Client: My target is a helix-turn-helix domain-containing protein from the Bacillus cereus group, possibly just one domain of it: MSKPVIKLRKVRIEKGFSQNELAKQAEVSQSHISEIESGIKNVGVEVLIKLATVLGVQITDLIGEEEEEEKDDLAE

My starting nanobody, numbered sequentially like the target, is: QVQLQESGGGTVQPGGSLKLSCSAAPESFRRLAAVGWFRQAPGQEREFVAGIRLNVGLTYYADSVKGRFTISRDNAMNAVYLQMNSVKAEDTAVYYCAAQREPRGLSSPENYDYWGQGTQVTVSS

How does it sit?

Consultant: It has no reliably predicted position on the target. All structures and binding effects here come from computer prediction, not laboratory measurement. Each trial is compared with the parent sequence, meaning the best design so far.

Client: What happens to binding with G105S, in the binder's CDR3?

Consultant: G105 has no dependable contacts to begin with, and predicted binding gets weaker. The serine variant also fails to settle, so contacts offer no explanation.

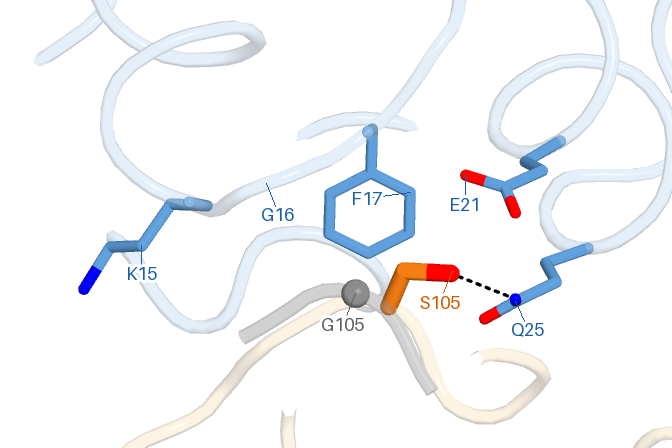
G105S near target K15, G16, F17, E21 and Q25, with the old side chain gray, the new one orange and target residues blue. Throughout, dashed lines are the polar contacts of just the one model drawn; the text counts only contacts that most of the models share.

Client: Report the expected outcome of G105F/S107P.

Consultant: Neither CDR3 residue has an established partner. Binding is likely impaired. The placement stays uncertain, and I cannot separate the two mutations' effects.

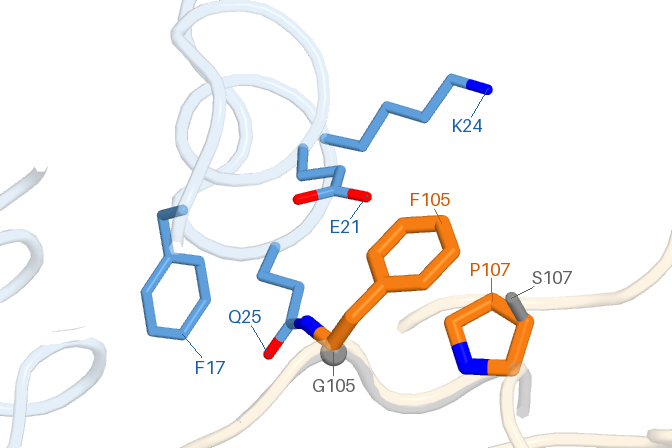
G105F/S107P near target F17, E21, K24 and Q25, with the old binder laid onto the new pose.

Client: Does L58I/P103I push affinity up or down?

Consultant: L58 in CDR2 and P103 in CDR3 have no defined contacts. Predicted affinity goes sharply up, and this becomes the parent sequence. The binder now docks: I58 rests against target Q25, while I103 touches target G56 and hydrogen-bonds through its backbone to target K15. Two branched hydrophobic side chains may help seat the loops, though neither earns the credit alone.

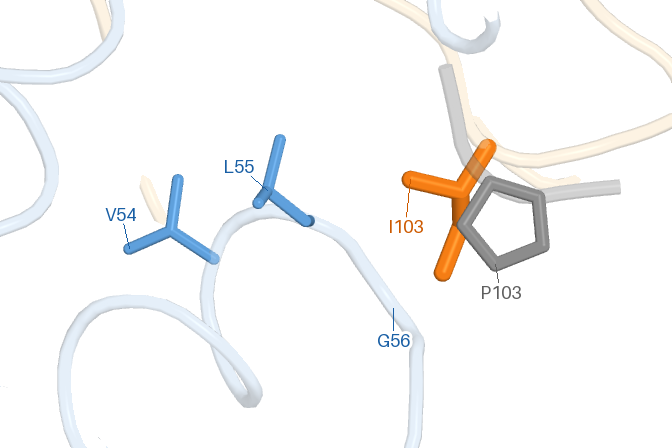
P103I near target V54, L55 and G56.

Client: How does N111P compare with that parent sequence?

Consultant: N111, in CDR3, hydrogen-bonds to the backbone of G16 in a target loop. The variant is predicted to fall far short, with no trustworthy pose. Proline cannot donate that bond and may also distort CDR3.

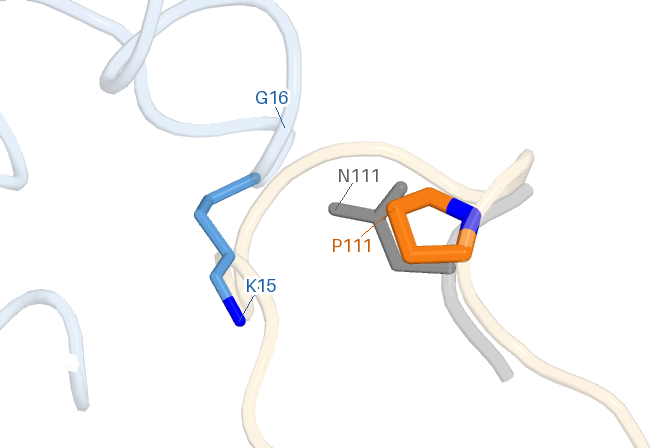
N111P near target K15 and G16.

Client: Tell me if N111Y compromises binding.

Consultant: It replaces the same link to target G16, and yes, modelled binding is compromised. Tyrosine lies against G16 without the hydrogen bond, suggesting that bulk is a poor substitute for a short polar contact.

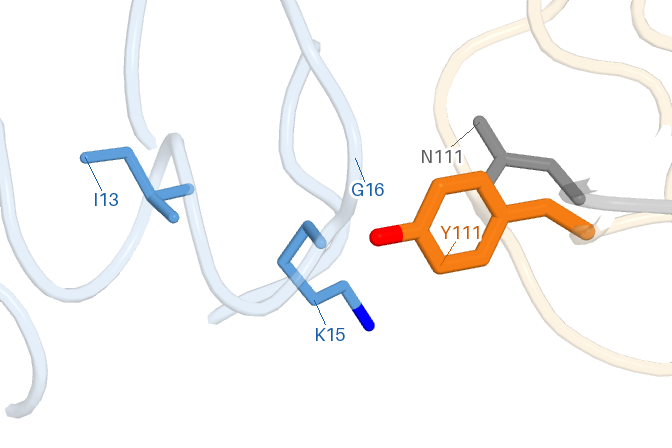
N111Y near target I13, K15 and G16.

Client: Characterise the outcome of S107Y/N111E.

Consultant: Binder S107 hydrogen-bonds to target E21 through both backbone and side chain, while N111 holds target G16. I expect impaired binding. The pose shifts: Y107 keeps the backbone bond, bonds to the target's K15 backbone and packs against G16, F17 and E21. E111 bonds to target S18 but presses close to E21, so repulsion between the acids may contribute.

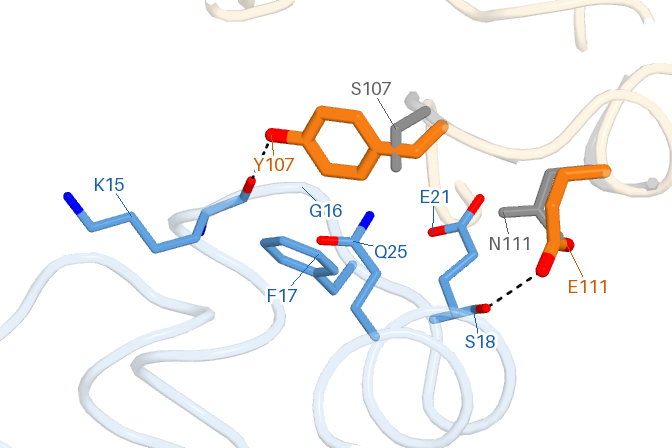
S107Y/N111E near target K15, G16, F17, S18 and E21, with the old binder laid onto the new pose.

Client: What happens if we go with Y60I/G105E?

Consultant: Y60, in CDR2, hydrogen-bonds to target N20 and covers E21, K24 and Q25 on the same helix. Binder G105 pairs backbone to backbone with target K15. Predicted binding gets much weaker, and the docking becomes unreliable. Losing the broad ring or adding an acid near target E21 could each be responsible.

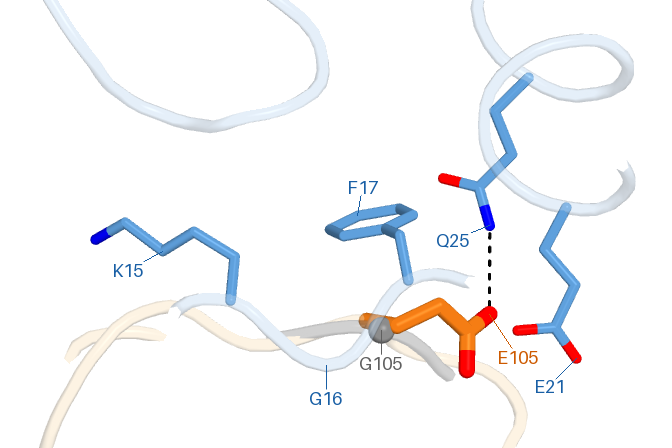
G105E near target K15, G16, F17, E21 and Q25.

Client: What is the expected outcome of L106M?

Consultant: L106, in CDR3, makes a backbone hydrogen bond to target E21. Binding is likely improved, and the mutation joins the parent sequence. Methionine keeps the same bond, so the contacts do not explain the gain. Its flexible side chain may simply fit more easily.

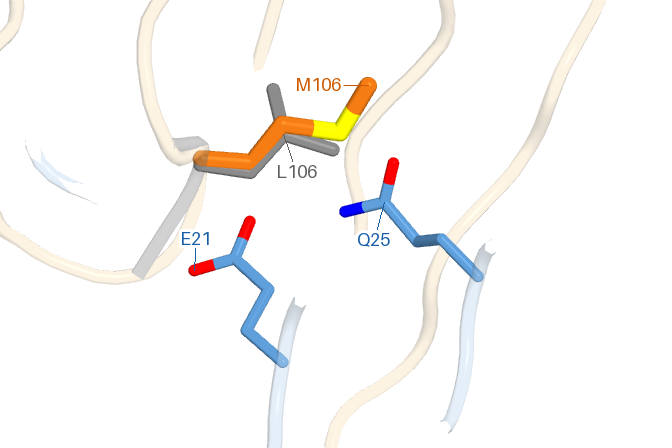
L106M near target E21 and Q25.

Client: Which way does I103P/M106P move affinity?

Consultant: Binder I103 touches target G56, and M106 has that backbone bond to target E21. The prediction moves in neither direction, so the parent sequence stays. P103 still meets G56. P106 cannot donate the bond but packs against target F17 and E21, which perhaps compensates.

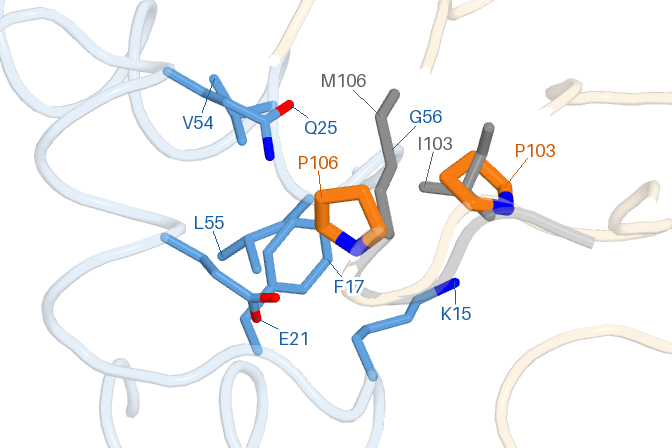
I103P/M106P near target K15, F17, E21, V54, L55 and G56.

Client: How does S107R compare in affinity?

Consultant: Binder S107 holds target E21 with both backbone and side chain. The variant falls far short in the prediction and has no settled placement. Although arginine complements the acid's charge, it is probably too long to reproduce serine's close grip.

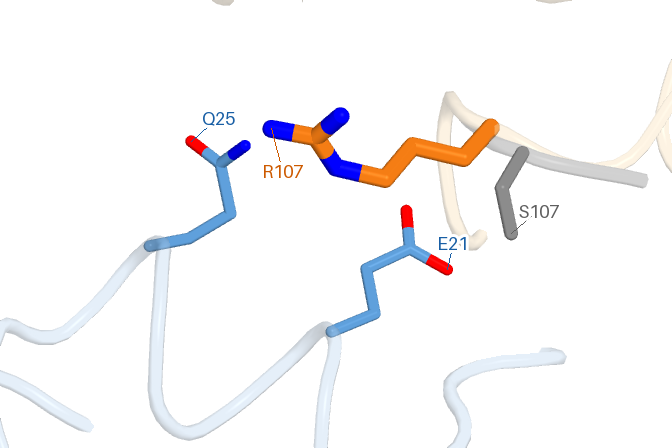
S107R near target E21 and Q25.

Client: Does R53Q compromise binding?

Consultant: The binder's R53, in CDR2, hydrogen-bonds to the backbones of target T53 and V54. No, the mutation strengthens predicted binding and is carried forward. Glutamine keeps only the V54 bond, while binder I103 gains contact with target L55. A shorter, neutral donor may let the binder nestle closer to this helix end.

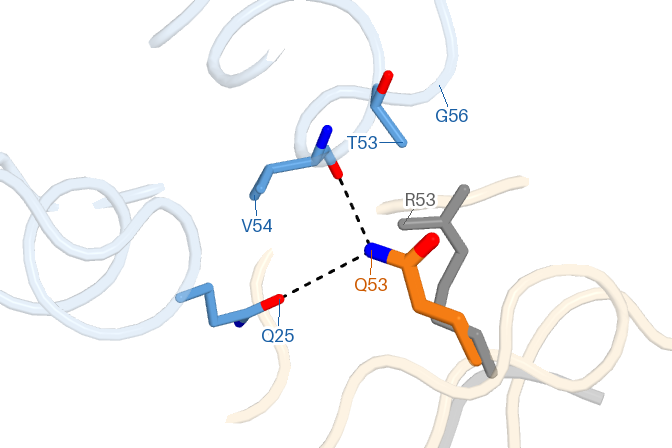
Binder R53Q near target Q25, T53, V54 and G56.

Client: Characterise G105Y.

Consultant: Binder G105 pairs with the backbone of target K15. The prediction is greatly impaired binding. Tyrosine keeps that bond and packs on target F17, E21 and Q25, and binder Q53 gains a bond to the target's T53 backbone. However, binder I58 loses target Q25 and V54, and binder Y60 loses E21. The ring seems to wedge CDR2 out of place.

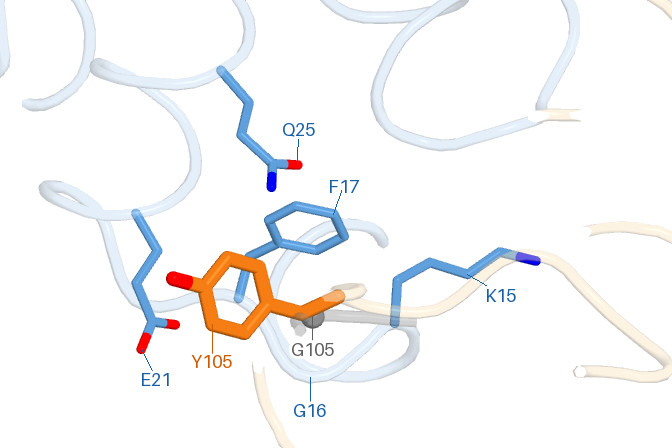
G105Y near target K15, G16, F17, E21 and Q25.

Client: What happens with R31I/Q53N?

Consultant: R31, in CDR1, has no persistent contact, while binder Q53 bonds to the target's V54 backbone. Predicted binding is roughly unchanged, and neither mutation is kept. I31 also lacks a steady partner, and the shorter N53 only grazes target T53 and V54. That hydrogen bond may be dispensable, unless I31 offsets its loss.

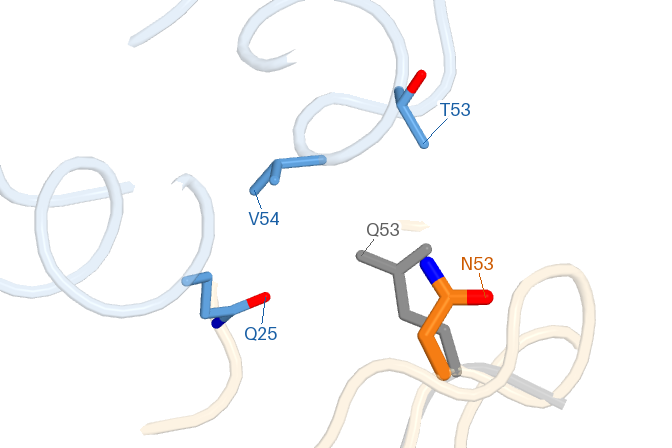
Binder Q53N near target Q25, T53 and V54.

Client: Report the expected outcome of R104N.

Consultant: R104, in CDR3, only brushes target K15 and F17. Binding is likely much impaired, and the pose becomes uncertain. Such faint contacts do not account for that, though arginine might support the loop's shape.

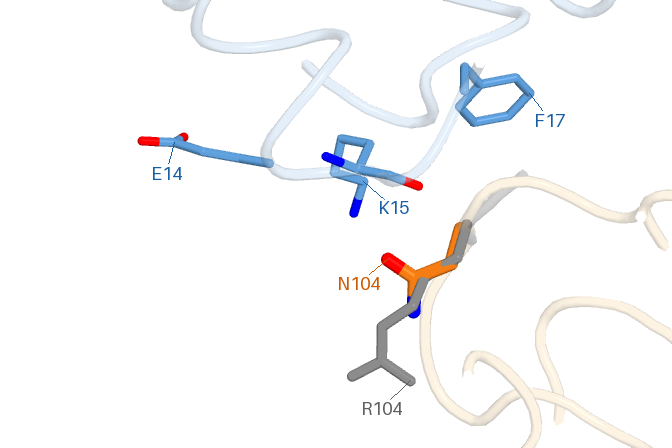
R104N near target E14, K15 and F17.

Client: Does G105N send affinity up or down?

Consultant: It replaces the glycine paired with target K15, and computed affinity goes far down. Asparagine retains that pairing, bonds to the target's G16 backbone, E21 and Q25, and packs against G16 and F17. Yet CDR2 changes as it does with tyrosine: Q53 gains a bond, while I58 and Y60 lose the same packing. Extra hydrogen bonds apparently cannot repay the crowding.

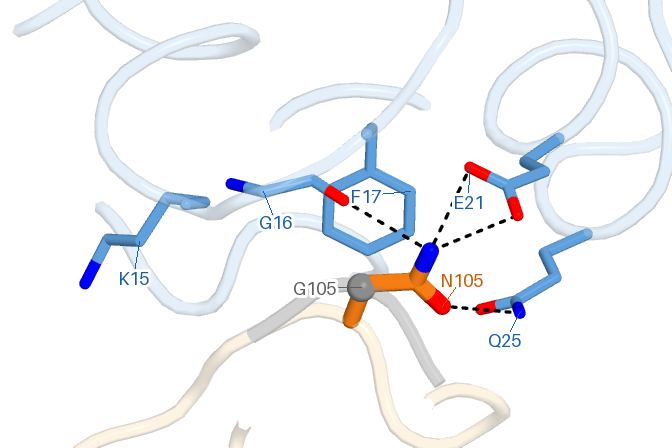
G105N near target K15, G16, F17, E21 and Q25.

Client: How does I103M compare with the parent sequence?

Consultant: Binder I103 packs against target F17, L55 and G56, with a backbone bond to K15. The variant is predicted to fall short. Methionine keeps K15 and G56 but loses F17 and L55. Binder I58 also lets go of target V54, and binder N111 of target G16. Isoleucine's compact branching probably fits this hydrophobic patch better.

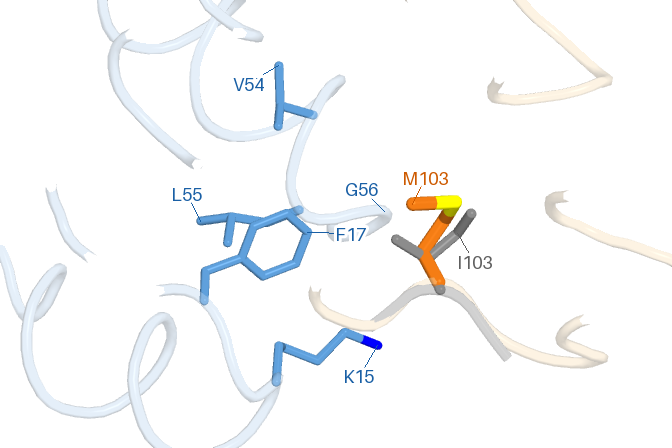
I103M near target K15, F17, V54, L55 and G56.

Client: Tell me whether I58Y/G105D compromises binding.

Consultant: Binder I58 packs on target Q25 and V54, and G105 pairs with target K15. Yes, modelled binding is severely compromised. Y58 bonds to the target's Q25 backbone and rests on T53 and V54. D105 keeps K15, touches F17 and bonds to Q25, but sits near the like-charged E21. Binder Y60 loses target E21 and K24, and binder I103 loses F17. Crowding and repulsion are plausible causes, although the two mutations cannot be disentangled.

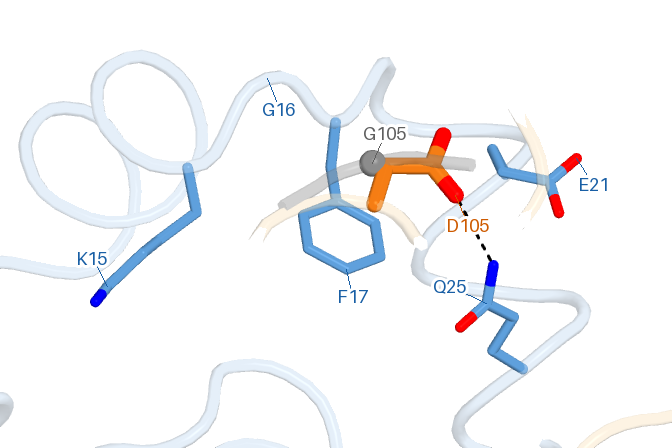
G105D near target K15, G16, F17, E21 and Q25.

Client: Characterise the outcome of I58P.

Consultant: Binder I58 bridges target Q25 and V54. I expect impaired binding. Proline touches only Q25, and binder N111 loses its bond to target G16. The small ring probably cannot span both helices.

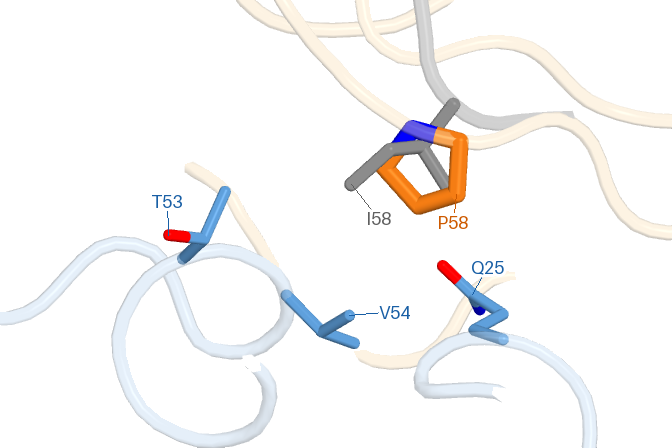
I58P near target Q25, T53 and V54.

Client: And what happens with I58M?

Consultant: It replaces the same bridging isoleucine, and predicted binding gets weaker. Methionine keeps target V54 but loses Q25, the reverse of proline. Touching both at once seems to matter.

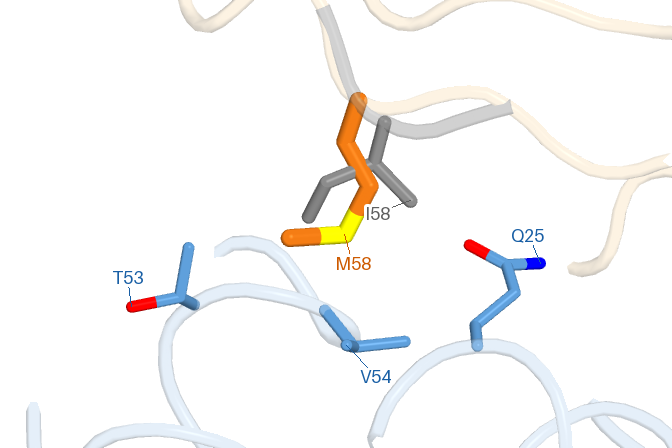
I58M near target Q25, T53 and V54.

Client: Which design is best overall?

Consultant: The one carrying R53Q/L58I/P103I/L106M: QVQLQESGGGTVQPGGSLKLSCSAAPESFRRLAAVGWFRQAPGQEREFVAGIQLNVGITYYADSVKGRFTISRDNAMNAVYLQMNSVKAEDTAVYYCAAQREIRGMSSPENYDYWGQGTQVTVSS

It is predicted to bind far better than the start, with moderate confidence in the interface.

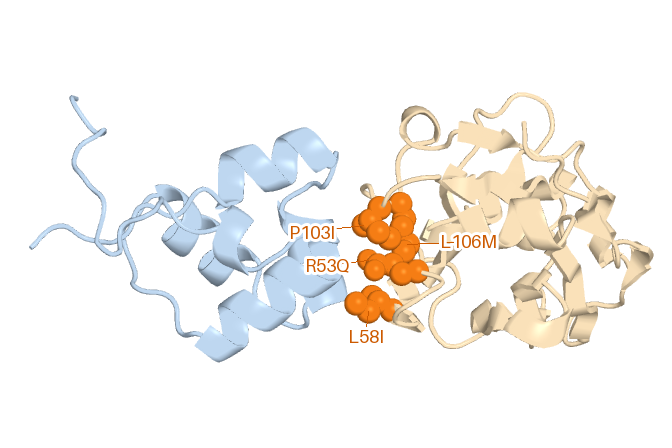
The whole final complex, with the target pale blue, the binder pale orange and side chains that differ from the start as orange spheres.

Client: What does this target want from a binder?

Consultant: The predictions favor a close fit by CDR2 and CDR3 across the target's K15 to Q25 stretch and its T53 to G56 helix end.

In CDR2, they favor isoleucine at 58 to bridge target Q25 and V54, and a neutral amide over arginine at 53. The best design also keeps Y60 lying across target E21, K24 and Q25, though that tyrosine is never tested alone.

In CDR3, they favor isoleucine over methionine at 103, against target F17, L55 and G56, and glycine at 105 for the backbone pairing with K15. Methionine beats leucine at 106, where it bonds to target E21 and rests on Q25. Small polar residues suit 107 and 111, with serine gripping target E21 and asparagine reaching the G16 backbone. R104 is worth keeping despite its faint contacts.

They disfavor any tested side chain at 105, bulk at 107, proline or tyrosine at 111, and probably acids near target E21. New contacts at one position are not expected to help when they cost the packing elsewhere.